A nanobody against the Taylorella protein TASI_0234

A phenylalanine on a helix was the most distinctive residue of this site on the UPF0102 protein TASI_0234 from Taylorella. The site also included aliphatic and basic side chains, a tyrosine on a strand, and the target's C-terminal tail.

Target sequence: MTYTQTLPKLQLNSPAQRTGYQYETKARNFLESHGLEFLEQNLRCKVGEIDLLMTDGFELVFVEVRYRKQANFGNGLESISFRKLKRFRMTATYLLPSIKASYPHVKNYQMRFDVVYIDGVAGAESMDWIKNILQ

Starting nanobody sequence: ELQLVESGGGLVQAGGSLTVSCAASGRALSEFVTGWSRQAPGKERELVAVIMLNGFIEYADTVKGRFTISRDNAKNTLYLQMNSLKPEDTAMYYCAALSLGRDIPTYWGQGTQVTVSG

In silico complex, binder last:
Amino acid sequence: MTYTQTLPKLQLNSPAQRTGYQYETKARNFLESHGLEFLEQNLRCKVGEIDLLMTDGFELVFVEVRYRKQANFGNGLESISFRKLKRFRMTATYLLPSIKASYPHVKNYQMRFDVVYIDGVAGAESMDWIKNILQ
Amino acid sequence: ELQLVESGGGLVQAGGSLTVSCAASGRALSEFVTGWSRQAPGKERELVAVIMLNGFIEYADTVKGRFTISRDNAKNTLYLQMNSLKPEDTAMYYCAALSLGRDIPTYWGQGTQVTVSG
């Protein structure tokens, strides 16, 4: 029996969303160059969003991409919060059944939560990959 | 269950330093994402420093370079060393421990007041 379930995705309706998608694609390419396998980008559900879904060996890797333009903003940067961290884990858990339905080979994989920080201007970005921030 | 008790708050002159502490009991802080939040009068509570489960540390931009979070697992105590204090740092400072369990709320201490004058 073939069971098809469409994974929910973010529509790119604003310049900020399109910019975020571009940085997420850069993070994807970086992670692939380090041996991770890509599954999905811009997953969402009613409780939150997952920027990238990857695998690394037998680990199912949920990636948050954080970026900052260096064009001298000096303010209003992305703030950390416990609510955001908890939502990251909750969103992954909420999506997990749909992910396993779409990618049956990962059904026994362990979840891992990574962050990729992107700093700098286009063409000179630096990337800092922090593995396993919630485990 | 985990209990958190802050101490070390007080009145300090602008440009000065102060360390606040959070003693934990019941469970080890190393089991949690731990951090410090602050709430100034009329403002929302904001997280200023956090230690992730893997030991990675993140700071709010407003305190980066001036504040240092640390955790002593043997003493089960979380610290926030605050240097170069500004009047804008005046707030109630709360210790927090985040459990990522589905039905487990974030643990908070009672807070300790830091007041920066001058």

All structures and binding changes described here were predicted by a computational model, and none was observed in an experiment. Residues are numbered sequentially along each chain, without an antibody numbering scheme. Each step was made on the best design up to that point, called the baseline, and compared with it.

Step 1 changed the binder from F to K at position 56 in CDR2 and from G to E at position 101 in CDR3. F56 had rested against target Y117 and I130, while G101 only grazed target K86. The pair ranked worse and was dropped. The variant could not be placed reliably on the target. Putting a charge on a largely nonpolar patch was a plausible cost, but the two mutations were not separated.

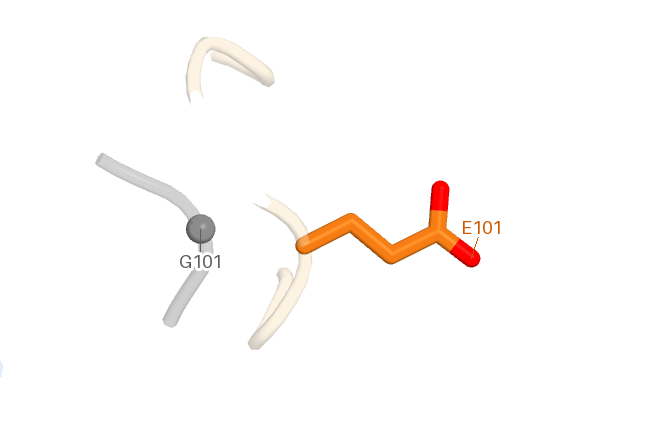
G to E at position 101, overlaid on the baseline pose, with the old residue gray and the new one orange; target residues, blue in close-ups, are too distant to appear here. Throughout, dashed lines are the polar contacts of just the one model drawn; the text follows the consensus of the predictions, so the two can differ.

In step 2 the mutation was L to G at position 53 in CDR2. The leucine had lain against target L134, and its backbone had hydrogen bonded to the backbone of target I133. Predicted affinity fell, and L53 stayed. No trustworthy model of the complex emerged. Glycine has no side chain to pack and makes a backbone more flexible, and either property could have loosened the pairing with the target's tail.

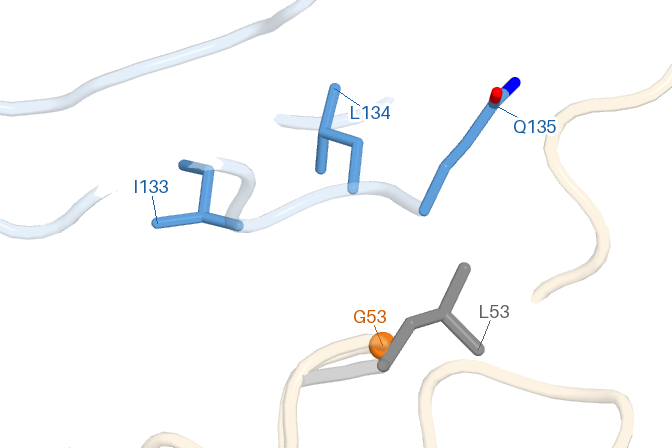
L to G at position 53, with target I133, L134 and Q135.

Step 3 combined S to D at position 99 with L to M at position 100, both in CDR3. S99 had brushed target K86, and L100 had contacted target R89 and L134. The variant was superior by the score and became the baseline. M100 kept both partners and added a backbone hydrogen bond with R89, while D99 made no lasting contact. The flexible methionine may have fitted better, or the aspartate may have been drawn to this basic region from a distance. Neither could be credited alone.

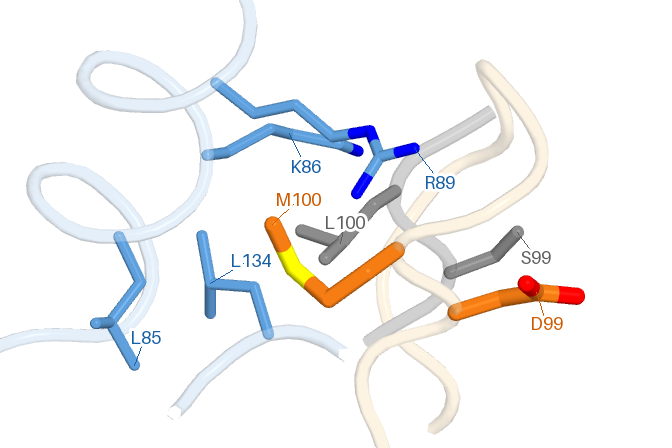
S to D at position 99 and L to M at position 100, with target L85, K86, R89 and L134.

Step 4 introduced V to F at position 33 in CDR1 and N to I at position 54 in CDR2. V33 had touched F82, the target's helical phenylalanine. N54 had hydrogen bonded to the backbone of target K131 and leaned on N132 and I133. The predicted effect was strongly negative, and both were discarded. With no dependable pose, the cause remained uncertain. Isoleucine cannot make the side-chain hydrogen bond of asparagine, and a ring at position 33 may have crowded F82.

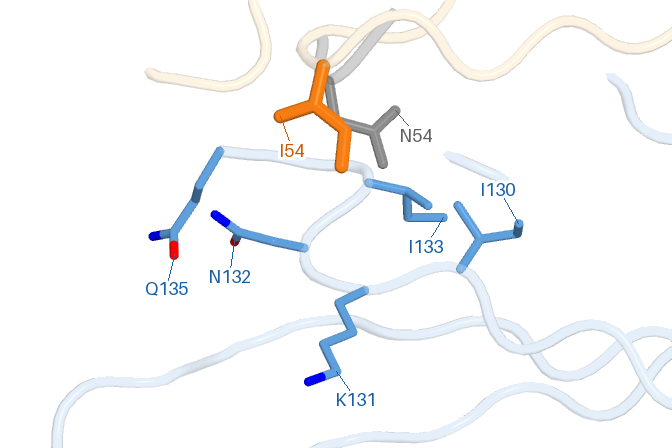
N to I at position 54, overlaid on the baseline pose, with target I130, K131, N132, I133 and Q135.

Step 5 tested F to V at position 56, where the ring had covered target Y117 and I130. This variant was inferior by the score, so the phenylalanine remained. Valine still reached I130 but no longer met Y117. Being hydrophobic was apparently not enough here, and the side chain probably needed the size to span both residues.

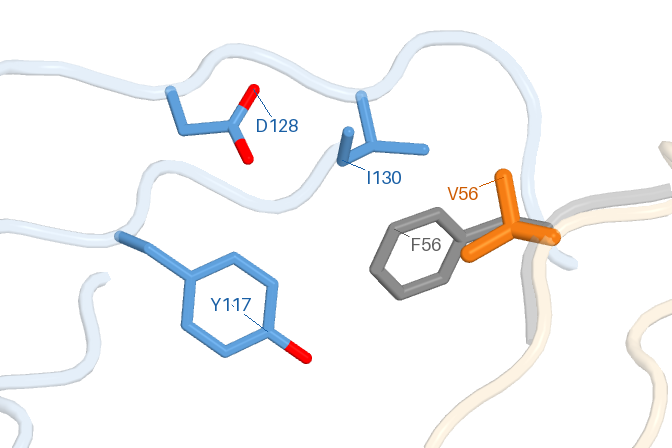
F to V at position 56, with target Y117, D128 and I130.

In step 6 the binder went from A to W at position 96, at the base of CDR3, where the alanine's methyl group had sat against target F82. The mutation was predicted to be severely damaging and was rejected. The model found no convincing arrangement of the two proteins. Where a methyl group already reaches its partner there is seldom room for an indole, so tryptophan probably took up the space that F82 needed.

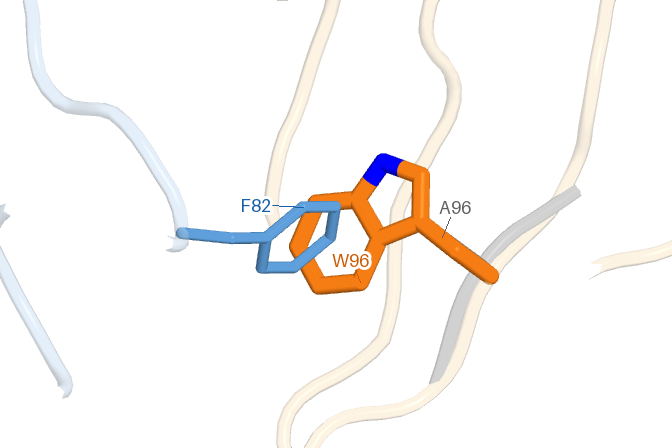
A to W at position 96, overlaid on the baseline pose, with target F82.

Step 7 was I to L at position 104 in CDR3. The isoleucine's contact had been a backbone hydrogen bond with target K86. Predicted affinity rose, and L104 was carried forward. Leucine kept the bond and also settled against target K86, R89 and M90. Binder T106 now touched F82 and hydrogen bonded to K86, while binder V33 lost F82 and N54 lost I133. Moving the branch one carbon outward likely let the side chain reach the methionine and the hydrocarbon stems of lysine and arginine, which offer nonpolar surface despite their charged tips.

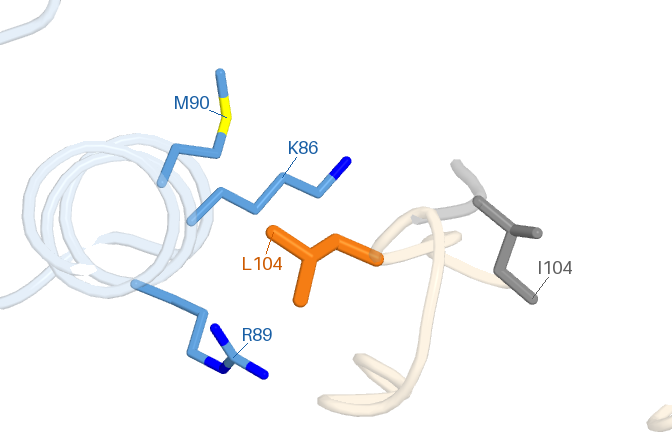
I to L at position 104, with the earlier binder overlaid on the new pose beside target K86, R89 and M90.

Step 8 made the mutation L to T at position 53. In this baseline the leucine contacted target L134 and Q135 and paired its backbone with I133. The variant ranked worse and was set aside. Threonine formed hydrogen bonds to the backbone of I133 and Q135, but the packing was gone. New polar bonds must compete with water, and these apparently did not repay what leucine had provided.

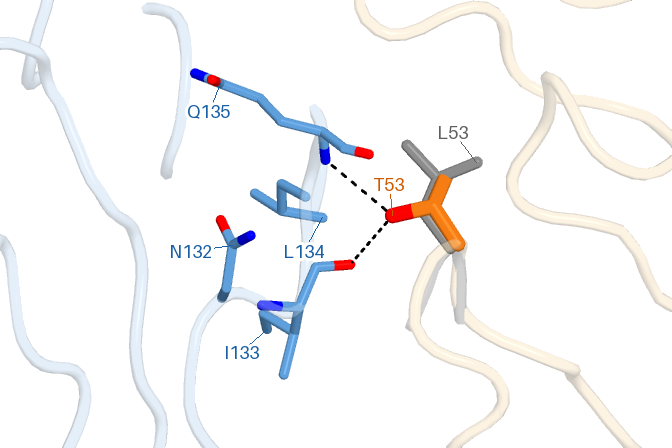
L to T at position 53, with target N132, I133, L134 and Q135.

Step 9 tried L to D at position 104, where leucine had lain across target K86, R89 and M90 and made a backbone hydrogen bond with K86. The predicted effect was negative, and leucine was retained. Aspartate kept only the backbone bond, although binder M100 recovered its intermittent bond with R89. An acid might seem a natural partner for these basic residues, but this position seemed to face their nonpolar stems.

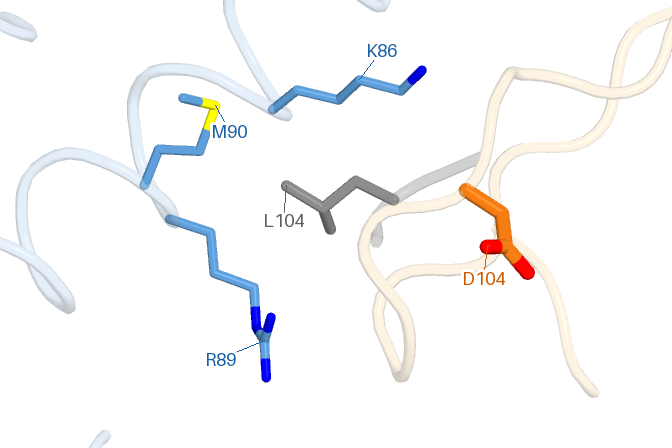
L to D at position 104, with target K86, R89 and M90.

Step 10 paired M to F at position 52 with F to I at position 56, both in CDR2. M52 had contacted target L85 and I133, and F56 had spanned target Y117 and I130. The variant ranked far worse and was dropped. F52 added target I80 to its partners, while I56 held only I130. Some contacts appeared elsewhere, but binder L53 lost its backbone bond to I133 and binder E58 lost its hydrogen bond to Y117. The rigid ring at 52 may have displaced CDR2, compounding a loss at 56 like that seen with valine.

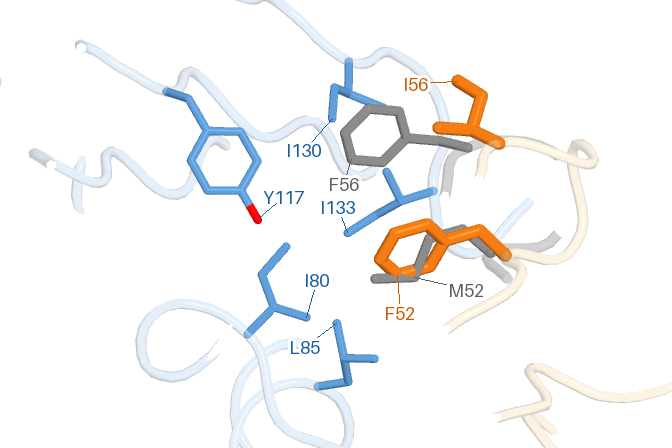
M to F at position 52 and F to I at position 56, with target I80, L85, Y117, I130 and I133.

Step 11 brought L to R at position 53 together with Y to L at position 59. L53 had held the target's tail from I133 to Q135, whereas Y59, also in CDR2, had no persistent target contact. Predicted affinity fell sharply, and the baseline stood. The binder shifted on the target, R53 merely skimmed the tail, and L59 made no stable contact. Arginine was probably a poor substitute for leucine's compact packing, though replacing Y59 could also have disturbed the nanobody itself.

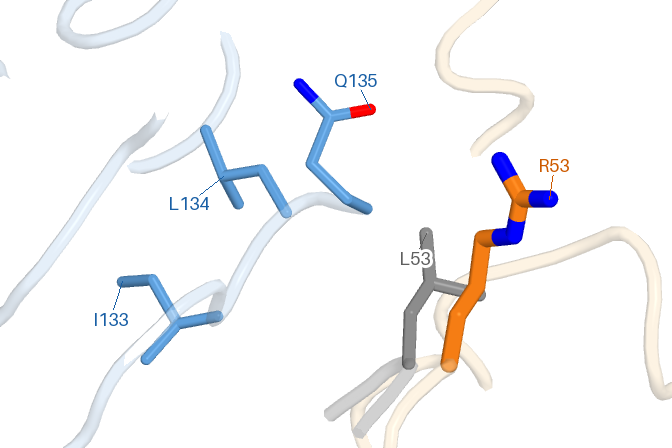
L to R at position 53, with target I133, L134 and Q135.

In step 12 the mutation was T to E at position 106 in CDR3. The threonine had touched target F82 and hydrogen bonded to K86. This was predicted to be advantageous, and E106 joined the baseline. Glutamate stayed against F82 and formed a salt bridge with K86. The charge pair likely outweighed the accompanying losses, which were the backbone bond from binder L104 to K86 and the packing of binder E58 against Y117.

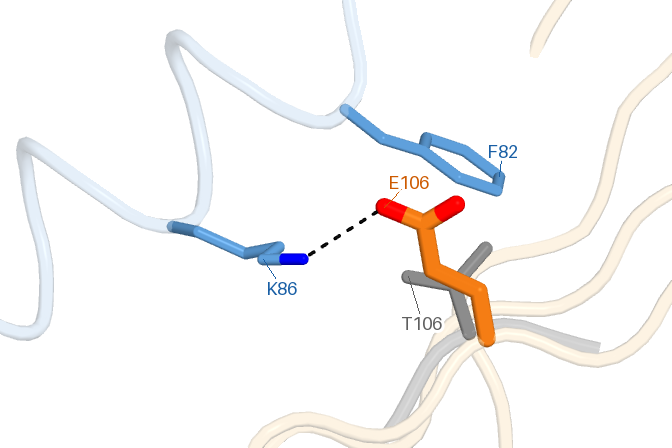
T to E at position 106, with target F82 and K86.

Step 13 combined M to F at position 52 with E to D at position 106. M52 had rested on target L85 and I133, and E106 had engaged target F82 and K86. The result was far inferior by the score, and neither was kept. F52 had the same partners as methionine, but D106 hardly reached F82 or K86, probably because it was one carbon shorter. Despite some gains elsewhere, binder E58 lost its salt bridge to target R66, and L104 lost packing against K86 and M90. Phenylalanine at 52 had again accompanied a large predicted loss, but its own share was not isolated.

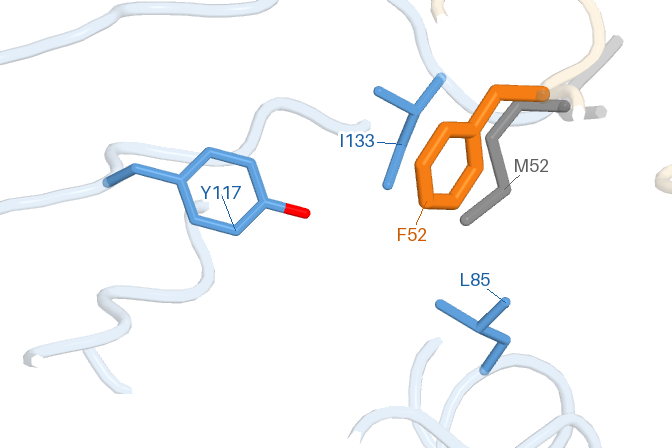
M to F at position 52, with target L85, Y117 and I133.

Step 14 tested E to I at position 58 in CDR2. The glutamate had formed a salt bridge with target R66, hydrogen bonded to Y117 and touched I80. The mutation was predicted to be damaging, so E58 stayed. Isoleucine kept only the I80 contact. Binder L98 gained target L85, but the backbone bond between binder L53 and I133 disappeared. The carboxylate seemed to matter for its own bonds and perhaps for holding CDR2 in register.

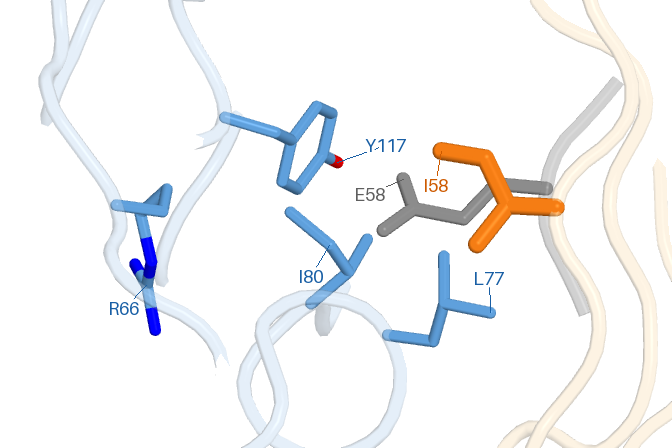
E to I at position 58, with target R66, L77, I80 and Y117.

Step 15 was L to G at position 104, whose side chain had covered target K86, R89 and M90. Predicted affinity fell, leaving the baseline unchanged. Glycine made only glancing contact with K86. Together with the isoleucine and aspartate variants, this suggested that leucine's advantage came from nonpolar packing of a suitable shape.

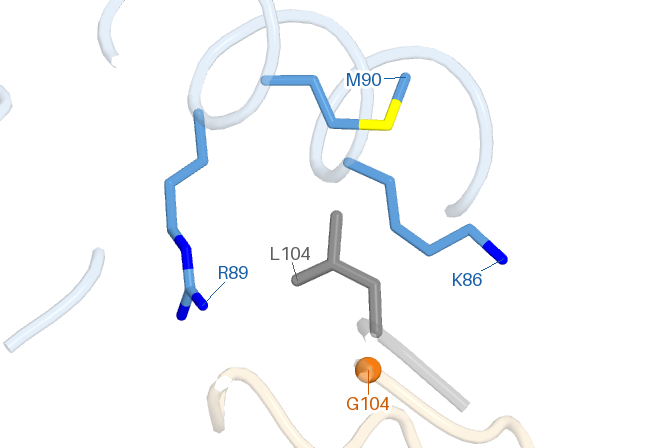
L to G at position 104, with target K86, R89 and M90.

Step 16 joined N to S at position 54 with E to L at position 58. N54 had bonded to the backbone of target K131 and contacted N132 and I133, while E58 had engaged target R66, I80 and Y117. The pair ranked far worse and was discarded. Serine scarcely reached its neighbours on the target, L58 lay against I80 and Y117 without the polar bonds, and binder L53 lost its backbone pairing. Removing polar anchors on both sides of the CDR2 turn probably loosened the whole segment.

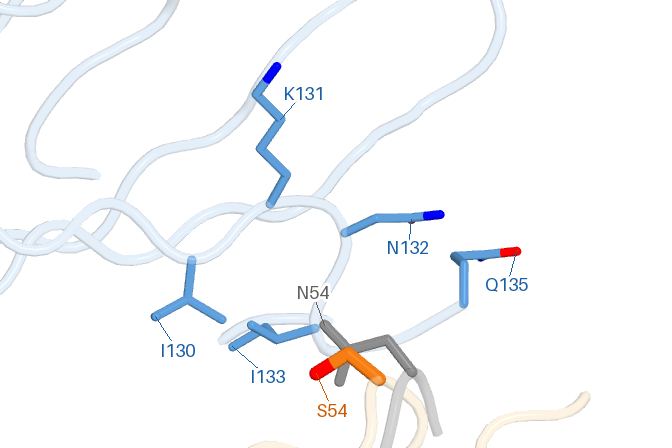
N to S at position 54, with target I130, K131, N132, I133 and Q135.

The best design overall was the baseline set in step 12. It carried S to D at position 99, L to M at position 100, I to L at position 104 and T to E at position 106, all in CDR3. It ranked far better than the start, and its interface was predicted with moderate confidence.

Final nanobody sequence: ELQLVESGGGLVQAGGSLTVSCAASGRALSEFVTGWSRQAPGKERELVAVIMLNGFIEYADTVKGRFTISRDNAKNTLYLQMNSLKPEDTAMYYCAALDMGRDLPEYWGQGTQVTVSG

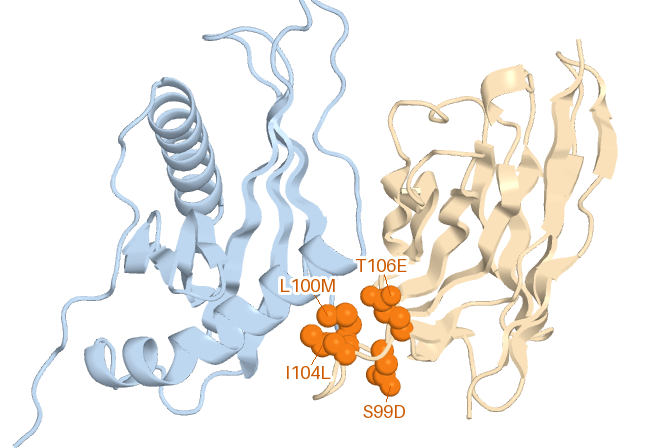
The whole final complex, with the target pale blue, the binder pale orange and the side chains that differ from the start as orange spheres.

The predictions favored a binder that surrounded target F82 with L47, A96, L98 and E106, keeping position 96 small. Along the same helix they favored leucine at 104, against target K86, R89 and M90, and an acid at 106 long enough to pair with K86. Methionine at 100 and aspartate at 99 were favored as a pair. In CDR2 the preference was for the starting residues: a flexible methionine at 52, leucine at 53 and a hydrogen-bonding asparagine at 54 along the target's tail, an aromatic ring at 56 across target Y117 and I130, and glutamate at 58 for target R66 and Y117.

The predictions argued against bulk at 96, small or polar replacements at 53 and 104, a smaller side chain at 56, and loss of the charge at 58. Phenylalanine at 33 or 52, substitutions at 54 and aspartate at 106 also looked unfavorable, though less certainly, because each was tried only alongside another mutation.